The target is the secretion system C-terminal sorting domain-containing protein from Porphyromonadaceae bacterium.

Target sequence: MCVAFLFSAFSVEKSEEIKFDYQDKIALSREGGTTRSGSPITVEAENTREELTLHIQNYTGAATVEISGGRTFRRVNFDVQGEAVEVINIATLRAGTYTLRVILDSETYVGILTQRQYGR

Starting minibinder: QQAERAPTEAQRRYFERTYVRYVLNRNPGADEADVRREARRRIGRMTYAEALEFERPMRAGLRAAAQ

A model of the two together, with the target as the first chain:
Amino acid sequence: MCVAFLFSAFSVEKSEEIKFDYQDKIALSREGGTTRSGSPITVEAENTREELTLHIQNYTGAATVEISGGRTFRRVNFDVQGEAVEVINIATLRAGTYTLRVILDSETYVGILTQRQYGR
Amino acid sequence: QQAERAPTEAQRRYFERTYVRYVLNRNPGADEADVRREARRRIGRMTYAEALEFERPMRAGLRAAAQ
């Protein structure tokens, strides 16, 4: 420890081994922009190359997620009971940009999902 | 009944990332590998509902730190 002064070897190895899946935050815009009172629904989205994660709060009801772009169209339905985390596998999407829609009972949230090329 | 289910593996990964972000935000000098191991240990013992509740203040803290 003090003799080896693992400082240099330790620092280099820790730096080289740090590999995180960076999450791309997806900015969502409420379509229609109608309500601003009561308990506001919160919809957040982020993705890695492999997974799209949605976090919905202050909402109870059905939710539908649509991903579209080019010849791609995917739809996933799920239920939310006050709060939910839903994860959708997107590893098979080709690199590019897609429209993401999160459809709730009376509101739709829209954003851009960017699929990155692995290793680039 | 559904509230007693474990998170799916994908949900667990999300909860673990949130935990790690929160701890490192508050403790920038912490060893990330150690923080990840602790996240896996704690989240791995929880039901889905427990993980949602456990992380609610963490997400609030991260939101506040982001602005």

All structures and binding effects here are computed, and none has been tested experimentally.

## Arginines on two helices

Which binds more strongly, R17H+R63Y or the starting design, our first baseline? The baseline, by a wide predicted margin. Binder Arg17 forms a salt bridge with target Glu46, while binder Arg63 pairs with target Glu44 and hydrogen-bonds to Gln57. The variant has no reliable pose, plausibly because neither replacement supplies a dependable positive charge.

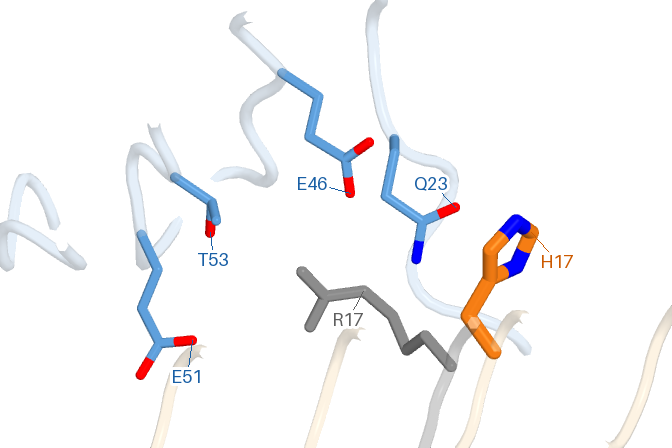
R17H on the baseline pose, with the old side chain gray, the new one orange, and target Gln23, Glu46, Glu51 and Thr53 blue. The close-ups each come from a single predicted structure, whose polar contacts are dashed; a bond that most other predictions lack is treated as absent in the text.

## Alanine to valine

Where does A10V land relative to the baseline? Far below it, in the predictions. Ala10, in the binder's first helix, rests against target Val87. With valine, no convincing pose emerges, suggesting too little room for a branched side chain.

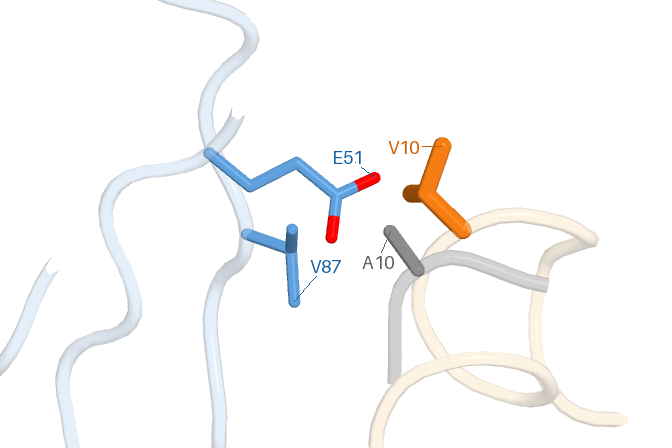
A10V beside target Glu51 and Val87.

## A helix and a loop

Would Q11H+D31E mature affinity? No, predicted affinity erodes sharply. Binder Gln11 hydrogen-bonds to the backbone of target Val85, whereas the binder's loop residue Asp31 has no consistent partner. The variant's placement is uncertain. Histidine may miss that backbone bond, though the two mutations cannot be judged separately.

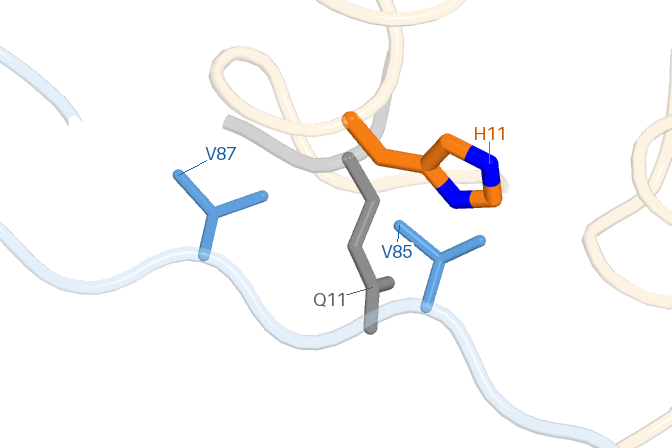
Q11H with target Val85 and Val87.

## Neighbors in the first helix

Is R13I+Y14L a good or bad idea for binding? A bad one: predicted binding drops steeply. Binder Arg13 pairs with target Glu51, and binder Tyr14 lies against target Thr53 and Val85 while hydrogen-bonding to His55. The aliphatic replacements offer no charge, ring or hydroxyl, which may be why no clear pose forms.

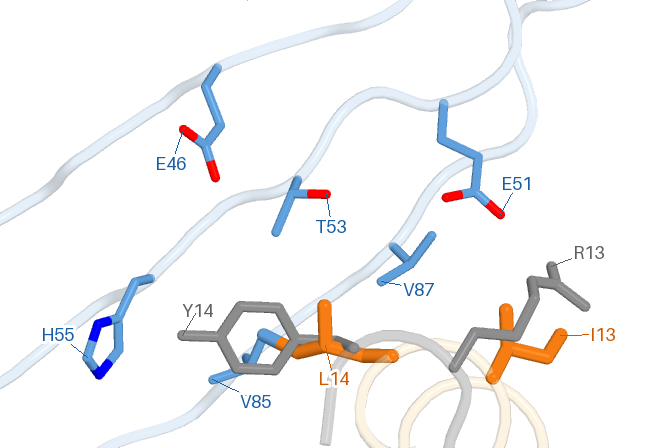
R13I+Y14L among target Glu46, Glu51, Thr53, His55, Val85 and Val87.

## A ring and a charge

Is F15I+R63Q a gain, a loss or a wash? A large predicted loss. Binder Phe15 touches target Val85, and binder Arg63 engages target Glu44 and Gln57, but neither replacement holds a lasting contact.

The binder shifts: its Arg17 trades target Glu46 for Glu51, and its Tyr14 loses the hydrogen bond to target His55. New contacts from binder Leu52 and Glu55 to target Val85 and His55 apparently fail to compensate.

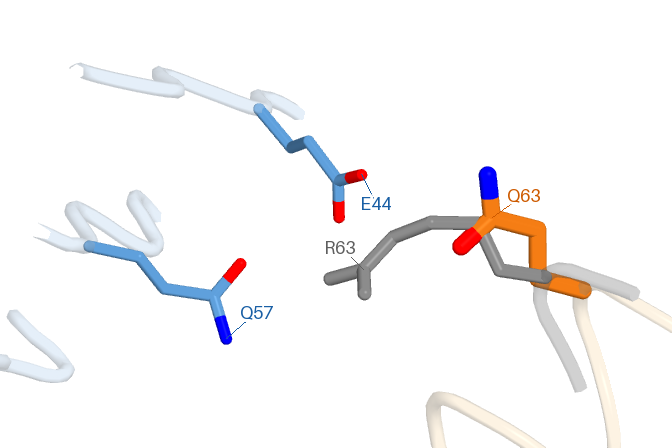
R63Q near target Glu44 and Gln57.

## Position 13 on its own

Is R13Q a stronger or weaker binder than the baseline? It is predicted to be much weaker. Neutral glutamine gives up the salt bridge to target Glu51, and binder Tyr14, Arg17 and Arg63 lose polar links to target His55, Glu46 and Gln57, respectively. This one charge pair seems to steady the wider interface.

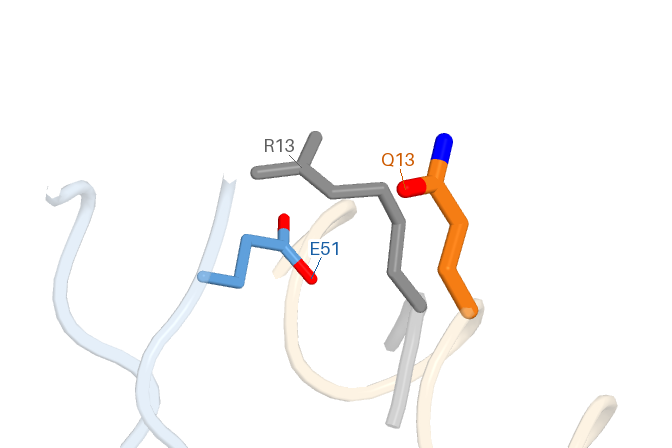
R13Q with target Glu51.

## Glycine in the third helix

Which binds more strongly, A49G or the baseline? The variant is predicted to, and it becomes the new baseline. Neither alanine nor glycine at binder position 49 keeps contact with the target, but binder Tyr14 now also leans on target Glu46. Glycine usually destabilizes helices; here it might allow a small adjustment, though the contacts do not establish that.

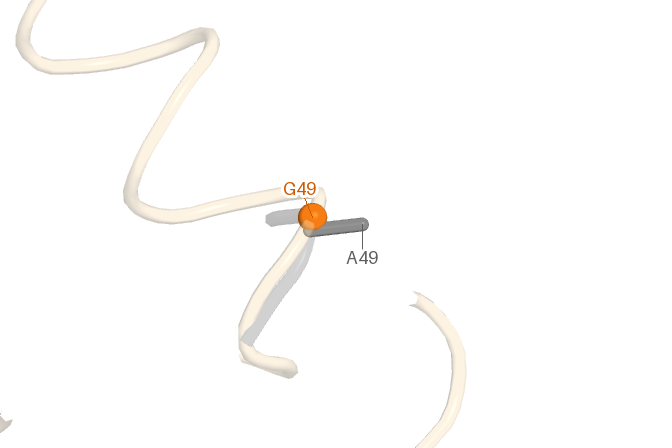
A49G, with no target residue close enough to draw.

## Leucine and methionine

Where does F15L+R59M land against this baseline, which carries Gly49? Far below it in predicted binding, with no trustworthy pose. Binder Arg59 pairs with target Glu44 and both touches and hydrogen-bonds to His55. Methionine lacks that charge and those donors, while leucine removes the binder ring beside target Val85. Either could be responsible.

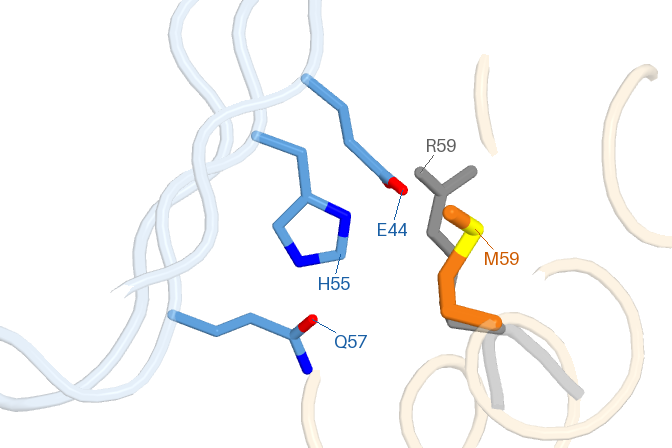
R59M on the baseline pose, near target Glu44, His55 and Gln57.

## Two conservative swaps

Does Y48F+R59K count as affinity maturation? No, modeled affinity falls a long way, and the pose is unresolved. Phenylalanine lacks the hydroxyl that lets binder Tyr48 bond to the backbone of target Val85. Lysine keeps binder Arg59's charge but lacks its flat guanidinium group, which may suit target His55. Their separate effects are unknown.

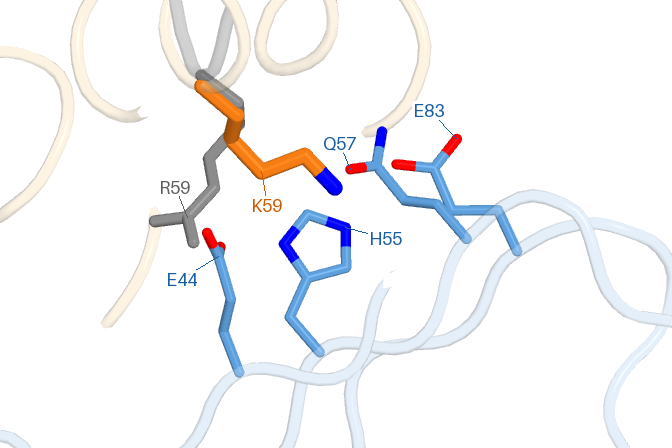
R59K on the baseline pose, with target Glu44, His55, Gln57 and Glu83.

## Two turns apart

Is A10Q+R17M a good idea? No, expected binding drops heavily. Binder Gln10 still touches target Val87, but binder Met17 only grazes target Phe20, Gln23 and Glu46, where arginine hydrogen-bonds to Gln23 and pairs with Glu46. The pose moves, and binder Tyr14 leaves target Glu46. The missing charge is a plausible cause, though extra bulk at position 10 may contribute.

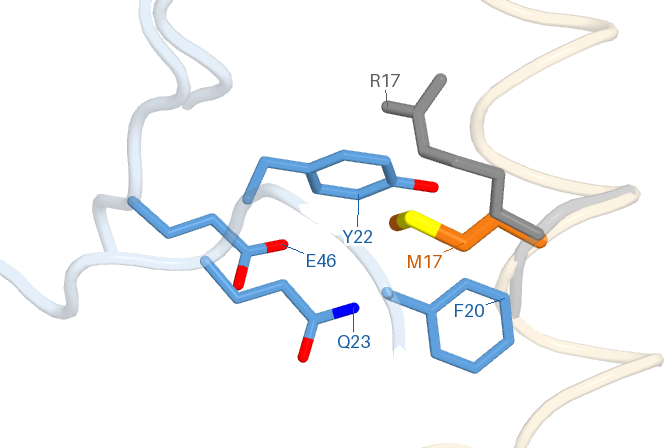
R17M near target Phe20, Tyr22, Gln23 and Glu46, with the old binder laid onto the new pose.

## One larger, one smaller

Gain, loss or wash for Q11W+R21S? A heavy computed loss. Binder Trp11 keeps the backbone bond to target Val85 and adds packing against Val85 and Val87. Binder Ser21 touches target Phe20 but forfeits arginine's links to Gln23 and Glu46.

The binder repositions, gaining contacts with target Glu51 and Val87, while its Tyr14, Phe15 and Arg17 lose packing on target Glu46, Val85 and Gln23, respectively. Added packing at one spot need not improve the whole interface.

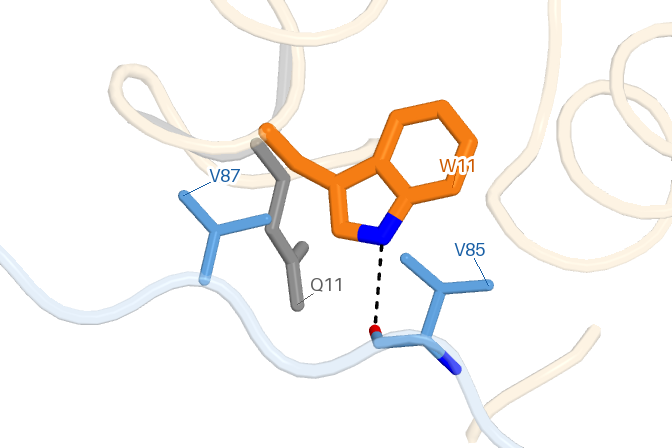
Q11W beside target Val85 and Val87, with the old binder laid onto the new pose.

## A pair of tyrosines

Is Y14N+Y48F stronger or weaker than the baseline? Far weaker, by prediction, and without a settled pose. Binder Tyr14 spans target Glu46, Thr53, His55 and Val85, a patch asparagine is probably too short to cover. Phenylalanine again removes the binder's hydroxyl facing the target Val85 backbone, so both mutations are suspects.

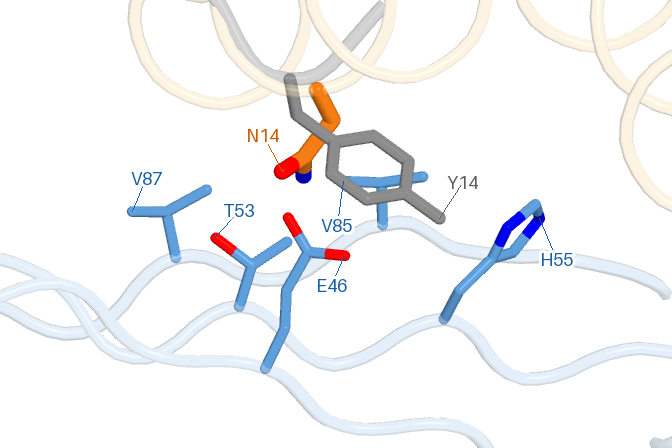
Y14N on the baseline pose, among target Glu46, Thr53, His55, Val85 and Val87.

## Positions 5 and 18

How does R5Q+T18V rank against the baseline? It is predicted to bind more strongly, so both mutations join A49G in the new baseline. Neither binder position, in a loop and the first helix respectively, consistently touches the target before or after. Binder Arg17 gains a hydrogen bond to target Thr53. The adjacent valine might help orient it, but neither mutation can be credited alone.

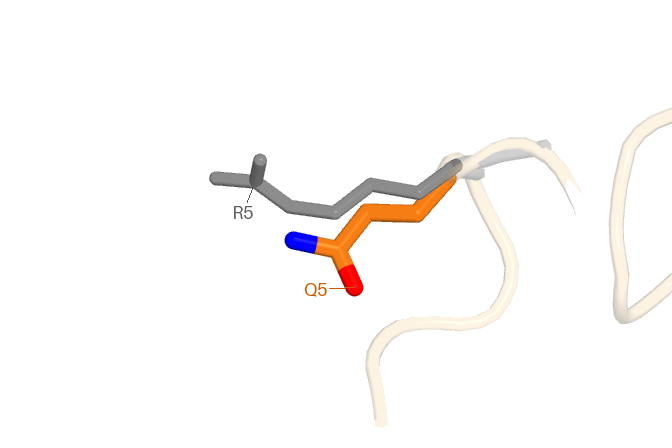
R5Q, with no target residue near enough to show.

## Leucine and proline

Where does L24R+P57V land? Below the baseline in predicted binding. Binder Leu24 has no regular target partner, and arginine there reaches target Asp21; binder position 57 stays unengaged. Binder Arg17 adds contacts with target Thr48 and Glu51, and binder Glu55 bonds to target His55. These gains leave the decline unexplained.

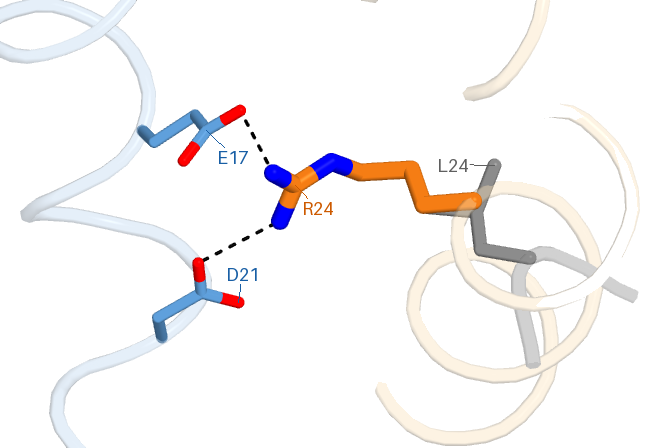
L24R near target Glu17 and Asp21.

## Late in the first helix

Would R26Q mature affinity? No, predicted affinity stays about flat, and the baseline is kept. Neither side chain at binder position 26 holds a contact with the target, so this charge appears dispensable.

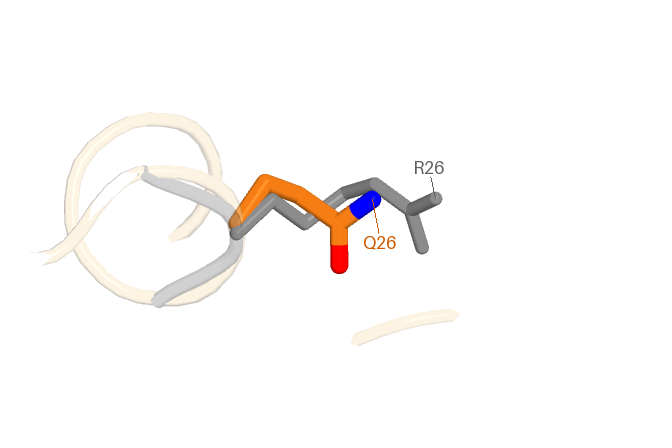
R26Q, with the old binder laid onto the new pose and no target residue close enough to draw.

## Arginine to lysine

Is R56K a good or bad idea for binding? A bad one, as predicted binding drops. Lysine preserves binder Arg56's salt bridge to target Glu83. Elsewhere, binder Arg17 swaps target Glu46 for Glu51 and touches Thr48, while binder Glu55 bonds to target His55. Arginine's shape may matter beyond its charge.

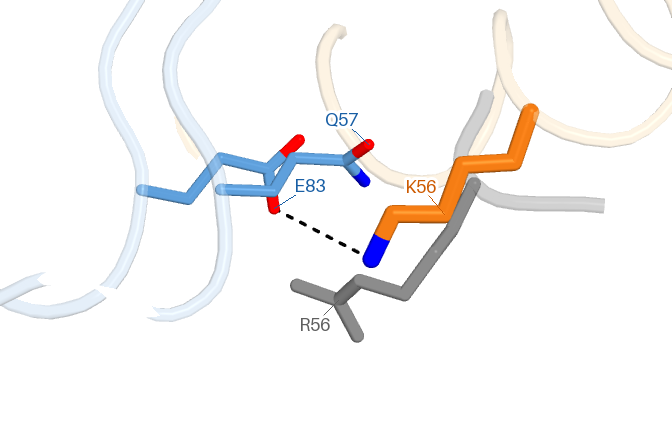
R56K with target Gln57 and Glu83.

## What this target wants

The best design carries R5Q+T18V+A49G. Its interface is confidently modeled, and its predicted binding is far better than the start's.

Final sequence: QQAEQAPTEAQRRYFERVYVRYVLNRNPGADEADVRREARRRIGRMTYGEALEFERPMRAGLRAAAQ

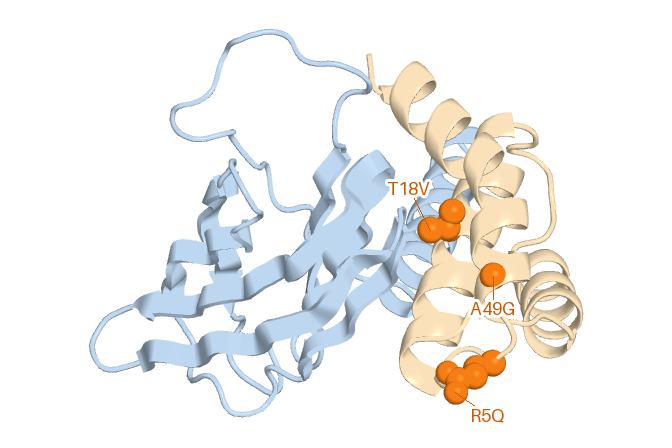
The final complex, with the target pale blue, the binder pale orange and side chains that differ from the start as orange spheres.

The predictions favor arginines facing the target's glutamates. In the final design, binder Arg13 meets target Glu51, binder Arg17 and Arg21 meet target Glu46, binder Arg56 and Arg59 meet target Glu83, and binder Arg63 meets target Glu44. Single mutations support arginine at positions 13 and 56; evidence for the others comes from paired changes.

Around target Val85 and Val87, the models favor a small binder residue at position 10, aromatic rings at 14 and 15, and side chains at 11 and 48 that hydrogen-bond to the target's backbone, as glutamine and tyrosine do.

They argue against neutralizing the interface arginines, enlarging binder Ala10, or assuming that lysine can replace arginine or that an extra salt bridge must help. What they favor is keeping the contacting side chains and exploring the positions around them, where both predicted improvements arise.